The target is a DUF309 domain-containing protein from Campylobacterales, and the sequence used here may be just one domain of it. The binder is a nanobody (VHH), and its site is a mostly helical surface that mixes hydrophobic and charged side chains.

Target sequence: MATEPTGITESCEAFVLSISEGRYYDAHEDLEPLWYPRRFEDNNEVRLWKGFINAAVSFELAKRGRKEASAKAWQTYLKYFSLLENLVTPHKELYVKIAKLLEKKHGMLCASAALSRTQR

Starting nanobody: EVQLVESGGGVVQPGRSLRLSCAASGFSFFMYTMHWVRQAPGKGLEWIGNIDLAGDTDYNPSLKSLVTISRDDSTNTLYLQMNSLRAEDTAIYYCARNSGFSASSRLGYWGKGTLVTVSS

Folding the sequences together gives this model.
């Protein structure tokens, strides 16, 4: 059976909710079951899921004050995000929604850091 | 190949509003942060602002009350709304795209510009 207990749409919707609520460790866990069994496939859709996981890791690291590690994980996300440009998948609109959410959240975290510097 | 074509410039009376457009092609517009920049006669380049893929905008503080940037990903079009135009807003207006997906990367792609002349 090709269908997982939790499918792509369900896992991505859970990821969206977890990211939206600032539960970044949960967001990582929402996509790990999709990605891990398929991690060695030569498949850009699977690589994109790893990208989303890295964005969640970046946000968790930022939450924990690990600025350099957070930035590195975000750059890893951007590398995999580039795969969306030419990806052929029935889930493209869902991935675009996720990418927009991640960009919004990243912008909020960066703005928060800038305000802290300015207010010192 | 990346192409950016500005339009909507012309002669306009002081106090009026004007909306500029930038038609984008040759790249996946929805994935990129887009910028407006202007150059008044005899002056350097002045950054107006940008809009990211999530729709969030950032503006030059000196212009923030006068301008609004928006985008329409379904038509690959970037917009600049300018209100309460003054003679000092006379400039060539350019749209531009970052070289990569990071908003901190340089502006690697530019249109040819559209001239706005604010004059009685």

Every structure and binding outcome here is a prediction, with no experimental measurement behind it. Residues are numbered sequentially along each chain, without an antibody numbering scheme.

The target offers nonpolar surface at Phe81, Leu84, Val96 and Ala99, and charge at Glu85, Lys92, Lys100, Glu103 and Lys104. In the starting complex, the binder's CDR1 loop lies against target Phe81, Leu84, Glu85 and Val96. CDR2 reaches from target Phe81 to Lys104, CDR3 meets target Phe81 and Ser82, and the binder's framework Asp73 forms a salt bridge with target Lys100. Each variant mutates the binder and is compared with the template, meaning the best design so far.

Phe101→Arg, in CDR3, seems to hurt predicted binding badly. The template's phenylalanine rests against target Phe81 and Ser82, whereas the arginine variant cannot be placed reliably on the target. A flexible, charged side chain is probably a poor substitute for a ring next to another ring. The starting design remains the template.

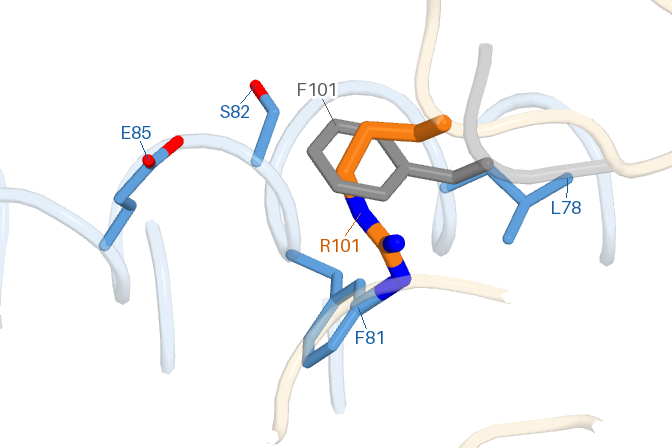
Phe101→Arg beside target Leu78, Phe81, Ser82 and Glu85, with the old side chain in gray, the new one in orange and target residues in blue. In every panel, a dashed line is a polar contact in that particular model; some don't hold up in repeat predictions, and the text doesn't count them.

Met31→Phe, in CDR1, renders the modelled binder far less sticky. Methionine fits against target Phe81, Leu84 and Glu85, and with phenylalanine no dependable binding geometry emerges. Both residues are hydrophobic, so shape is the likely difficulty: a rigid ring cannot bend as methionine does.

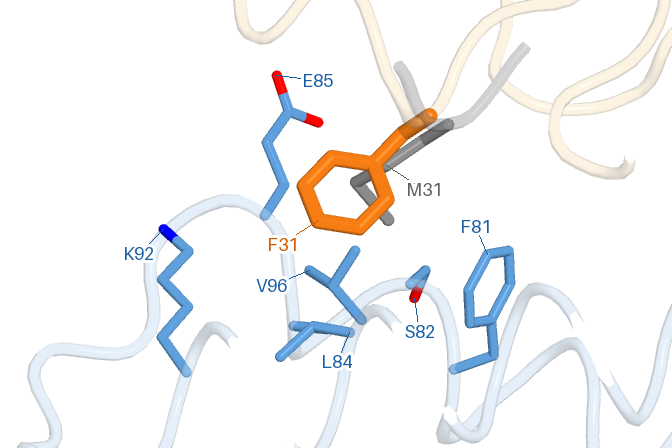
Met31→Phe among target Phe81, Leu84, Glu85 and Val96.

For Phe30→Val/Leu53→Met/Ala54→Asp, computed binding is much lower. In the template, CDR1 Phe30 touches target Val96. In CDR2, Leu53 lies against target Phe81, Ala99, Lys100 and Glu103, and Ala54 against target Glu103 and Lys104. The variant's placement is uncertain. The new aspartate may repel target Glu103, but the three effects cannot be separated.

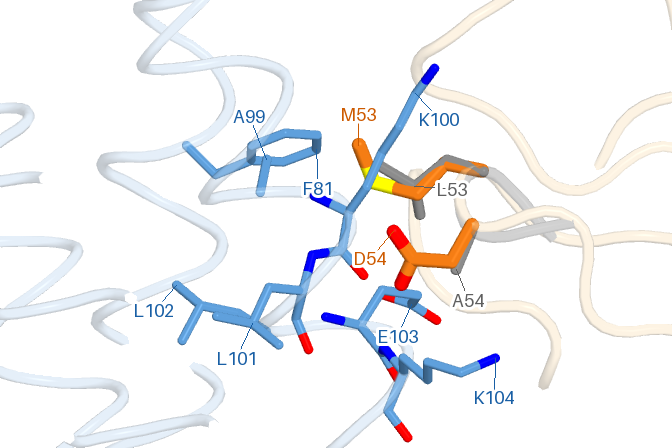
Leu53→Met/Ala54→Asp, overlaid on the template's pose, near target Phe81, Lys100, Glu103 and Lys104.

With Leu53→Asp/Ala54→Asp/Ser102→Tyr, predicted association is strongly disfavored relative to the template. CDR3 Ser102 only grazes target Leu78, and the variant gives no trustworthy complex in which to inspect the tyrosine. The CDR2 mutations put two acids where nonpolar side chains met target Glu103. Repulsion and lost packing are plausible causes, though no single mutation can be blamed.

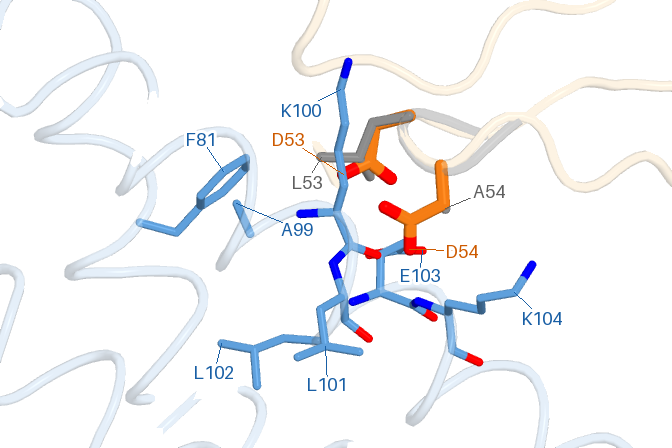
Leu53→Asp/Ala54→Asp, superposed on the template's pose, with target Phe81, Ala99, Lys100, Glu103 and Lys104.

The expected effect of Asp52→Tyr/Leu53→Ala/Ala54→Gly is to weaken binding greatly. All three original CDR2 residues touch target Glu103. The variant adds bulk at the first position while trimming the other two, and it finds no convincing orientation. The smaller residues may leave the target helix poorly covered, or the tyrosine may not fit.

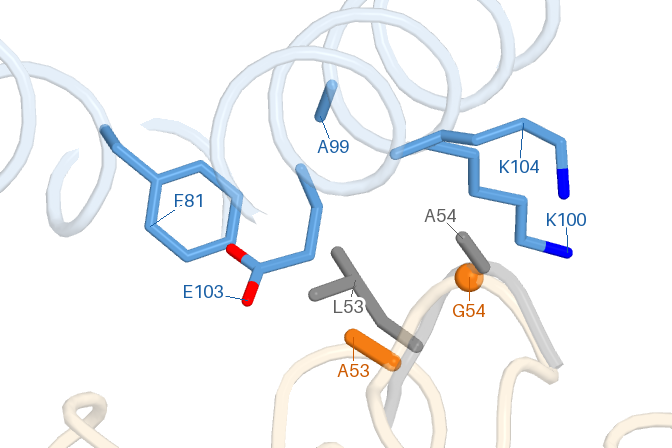
Leu53→Ala/Ala54→Gly, laid onto the template's pose, facing target Phe81, Ala99, Lys100, Glu103 and Lys104.

Ser28→Ile/Phe30→Met/Asp56→Ser appears to harm modelled binding severely. In the template, CDR1 Ser28 hydrogen-bonds to target Glu85, binder Phe30 meets target Val96, and CDR2 Asp56 forms a salt bridge with target Lys104. The new contacts are too uncertain to read. Serine cannot preserve that charge pair, but this is only one possible cause.

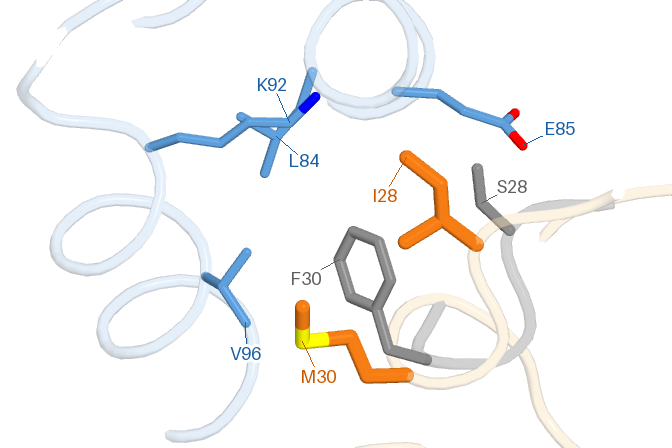
Ser28→Ile/Phe30→Met near target Leu84, Glu85, Lys92 and Val96.

Asp52→Asn makes the binder far stickier in the prediction. The aspartate holds a negative charge close to target Glu103. Asparagine is nearly the same size and keeps the contact without the charge, so relief of repulsion is the natural explanation. Binder Tyr32 also gains packing against target Glu85, as does binder Asp56 against target Lys104. This variant becomes the template.

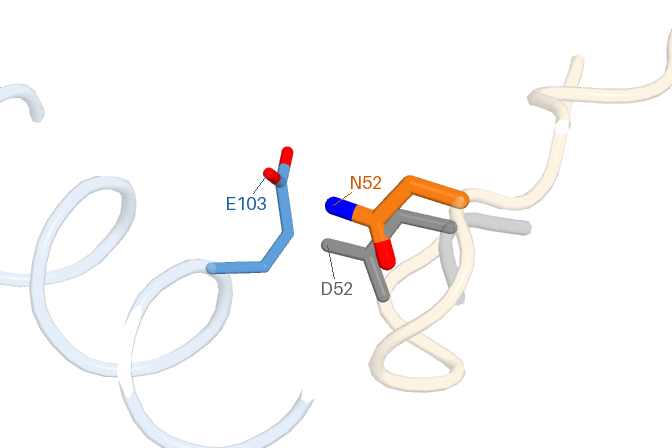
Asp52→Asn next to target Glu103.

For Met31→Ser, predicted binding is much lower. In the new template, this methionine spans target Phe81, Ser82, Leu84 and Glu85. With serine, the binder has no well-defined placement. A short polar side chain presumably cannot cover the nonpolar part of that patch.

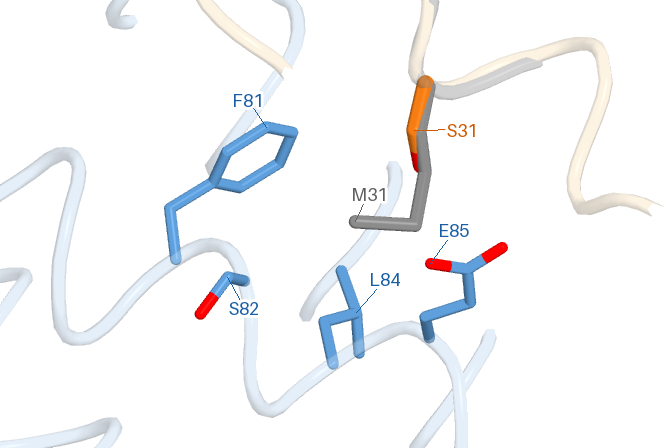
Met31→Ser, overlaid on the template's pose, with target Phe81, Ser82, Leu84 and Glu85.

For the binder carrying Ser28→Phe, computed association is disfavored relative to the template. Both residues lie against target Glu85 and form a backbone hydrogen bond to it, and the ring also reaches target Lys92. These contacts do not explain the decline, a reminder that touching more of the target need not help.

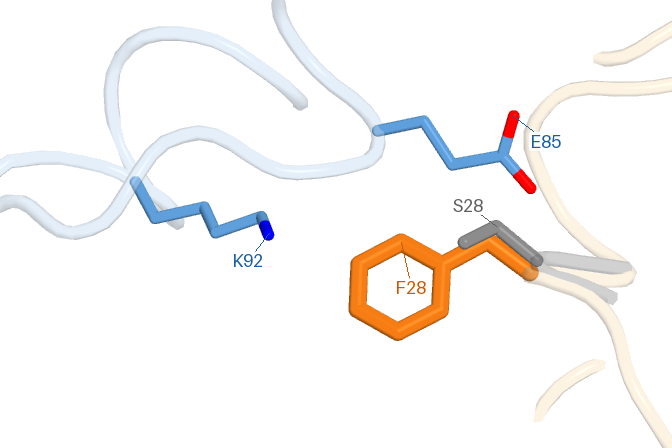
Ser28→Phe beside target Glu85 and Lys92.

Thr33→Trp, in CDR1, is predicted to strengthen binding. Threonine makes no consistent contact with the target, whereas the much larger tryptophan reaches target Glu103. Binder Asp56 loses its packing against target Lys104 but keeps the salt bridge. The indole probably helps by covering more surface without adding charge near the glutamate. Trp33 joins Asn52 in the template.

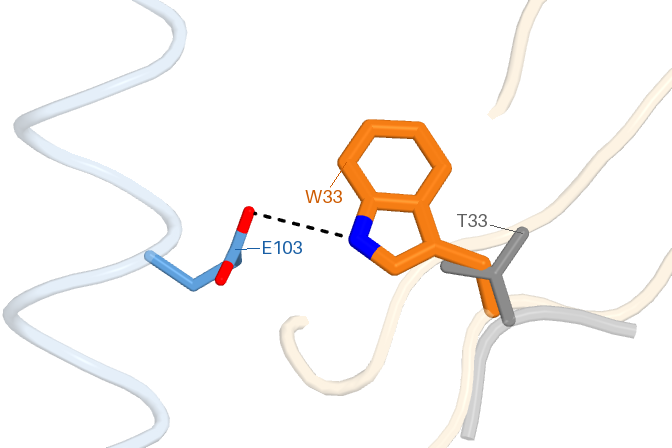
Thr33→Trp with target Glu103.

Tyr32→Thr, one position earlier in CDR1, seems very damaging to computed binding. Tyrosine leans on target Glu85 and hydrogen-bonds to it, while threonine holds no lasting contact. Both carry a hydroxyl, which suggests that the reach and surface of the ring matter here.

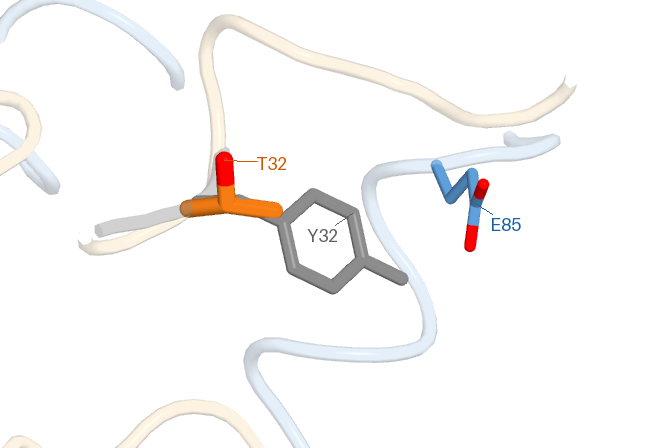
Tyr32→Thr near target Glu85.

Asp56→Trp leaves the modelled binder much less sticky. It trades the salt bridge to target Lys104 for packing on target Gly107 and Met108. Elsewhere, binder Ser28 gains a hydrogen bond to target Glu85 and binder Ala54 meets target Lys100. However, binder Trp33 and Asn52 both lose target Glu103, and binder Met31 loses target Ser82. The new contacts apparently do not make up for the old.

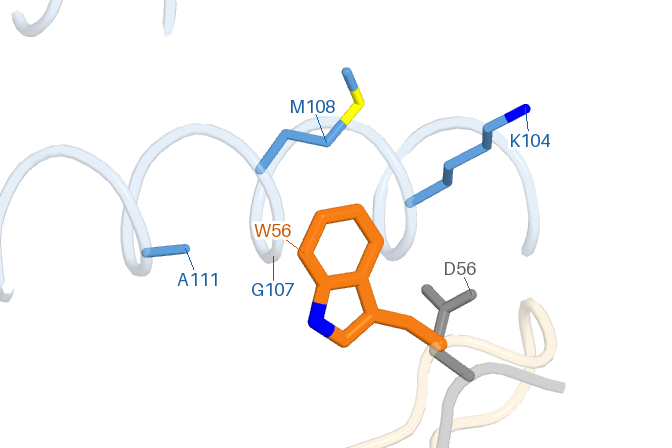
Asp56→Trp among target Lys104, Gly107, Met108 and Ala111.

For Ala54→Gly, expected binding is far lower. The alanine methyl rests on target Lys104, but glycine merely brushes target Lys100 and Glu103, and the binder shifts. Binder Ser28, Trp47 and Asp56 gain interactions with target Glu85, Arg117 and Lys104, respectively, while binder Tyr32 loses its hydrogen bond to target Glu85. The methyl may help seat the loop, both by filling space and by limiting backbone flexibility.

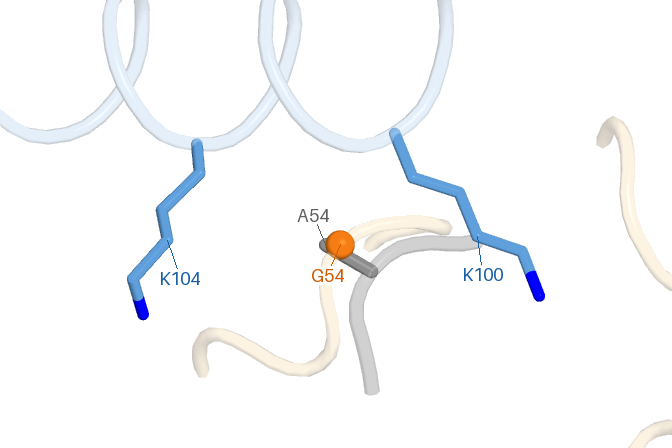
Ala54→Gly beside target Lys100 and Lys104.

With Met31→Phe, now in the template containing Asn52 and Trp33, predicted association is strongly disfavored. This time the contacts can be read: the ring keeps target Phe81, Leu84 and Glu85 and loses target Ser82. That difference hardly explains so large a drop, but the same result in two backgrounds suggests that the ring fits poorly.

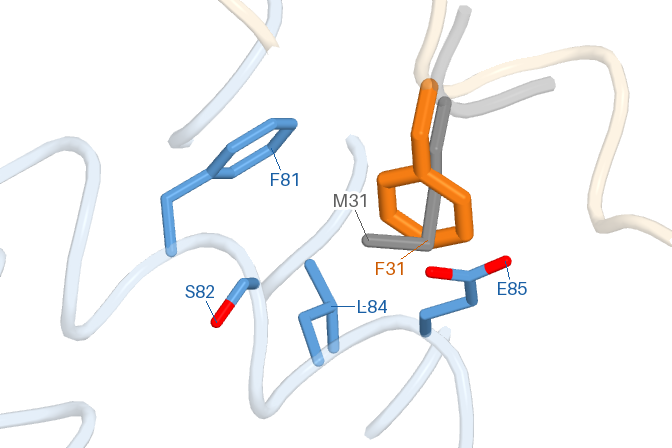
Met31→Phe against target Phe81, Ser82, Leu84 and Glu85.

The computed effect of Ser28→Tyr/Phe30→Ser/Met31→Leu is to strengthen binding. Binder Tyr28 keeps the backbone hydrogen bond and packing at target Glu85 and extends to target Lys92 and Val96. Binder Ser30 only skims target Val96 and Lys100, where phenylalanine rested on target Leu84 and Val96. Binder Leu31 retains target Phe81, Leu84 and Glu85 and exchanges target Ser82 for Val96. Binder Asp56 also regains its packing against target Lys104.

The tyrosine and leucine may take over the surface that the phenylalanine vacates, but credit belongs to the combination. All three mutations enter the template.

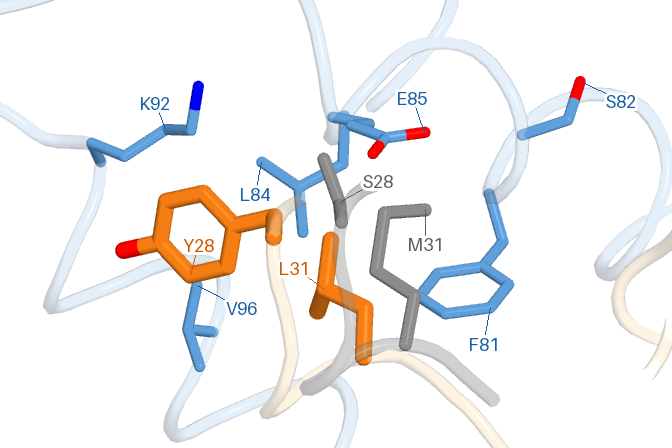
Ser28→Tyr/Met31→Leu with target Phe81, Leu84, Glu85, Lys92 and Val96.

Asp56→Lys seems to hurt predicted binding. Aspartate both touches target Lys104 and pairs with its charge, while the new lysine makes no stable contact. Reversing the charge removes an attraction and probably encourages the side chain to turn away.

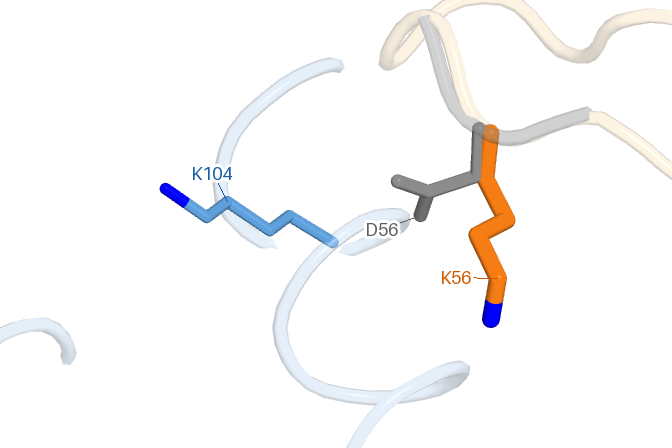
Asp56→Lys near target Lys104.

Leu31→Pro renders the binder far less sticky in the model. Leucine's contacts with target Phe81, Leu84, Glu85 and Val96 shrink to a glancing touch on Phe81. The binder moves, and its Tyr28 loses both its packing and its backbone hydrogen bond at target Glu85. Proline restricts the backbone and has little reach, so it may distort CDR1 as well as uncover the patch.

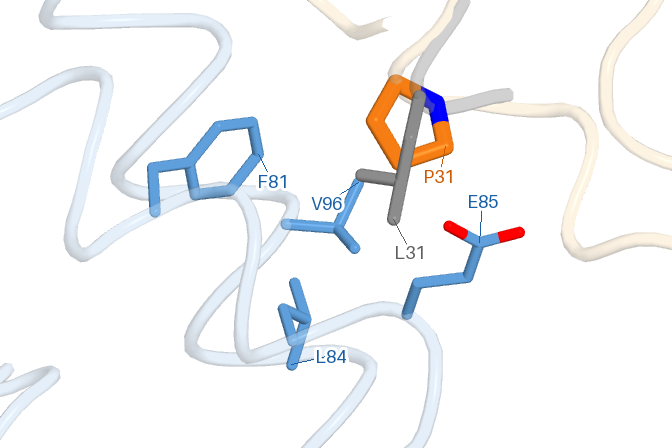
Leu31→Pro among target Phe81, Leu84, Glu85 and Val96.

For Ala54→Gly, made in the template with the remodelled CDR1, computed binding is lower. Alanine sits against target Glu103 and Lys104, whereas glycine makes only faint contact with these and with target Lys100. The penalty is smaller than in the earlier background, but it again points to a useful methyl group.

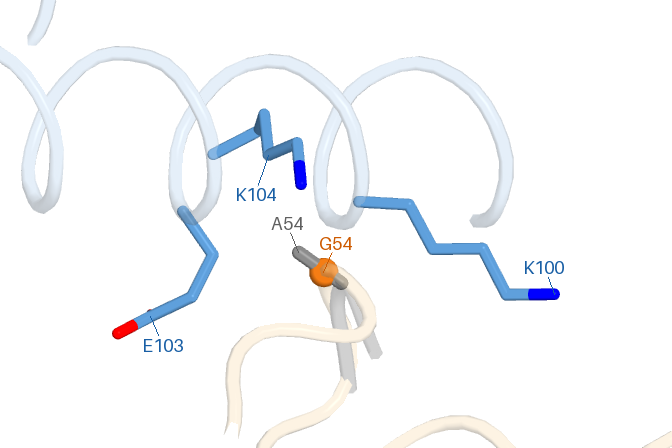
Ala54→Gly facing target Lys100, Glu103 and Lys104.

The best design overall carries Ser28→Tyr/Phe30→Ser/Met31→Leu/Thr33→Trp/Asp52→Asn. Its predicted binding is far better than that of the start, and its interface is modelled with confidence.

Its sequence is: EVQLVESGGGVVQPGRSLRLSCAASGFYFSLYWMHWVRQAPGKGLEWIGNINLAGDTDYNPSLKSLVTISRDDSTNTLYLQMNSLRAEDTAIYYCARNSGFSASSRLGYWGKGTLVTVSS

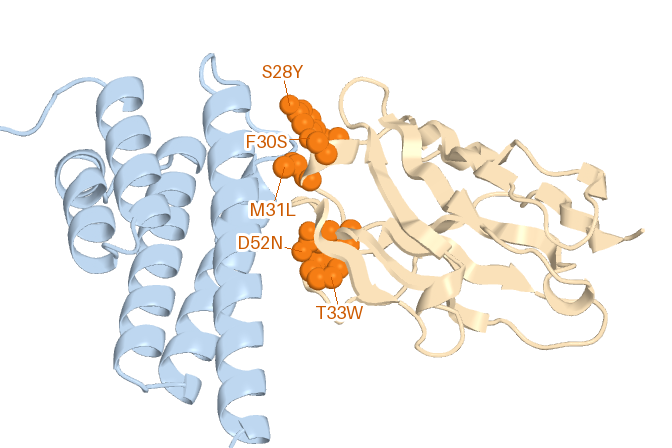
The whole final complex, with the target in pale blue, the binder in pale orange and the side chains that differ from the start as orange spheres.

Against this target, the predictions favor hydrophobic side chains gathered around target Phe81: an aromatic ring at binder position 101, leucine or methionine at 31, and probably leucine at 53, although that position is only changed alongside others. Target Glu85 is best served by binder Tyr32 and a backbone hydrogen bond from position 28, where tyrosine is favored in combination with Ser30 and Leu31. Around target Glu103, the preference is for neutral binder residues, namely an amide at 52, a large ring at 33 and a methyl at 54. Acids suit the target's lysines, with binder Asp56 opposite Lys104 and binder Asp73, which is never varied, opposite Lys100.

The predictions disfavor an acid at binder position 52, arginine at 101, threonine at 32, glycine at 54, phenylalanine alone at 28, and loss of the salt bridge at 56. Position 31 appears especially particular about shape, faring poorly with phenylalanine, serine and proline alike.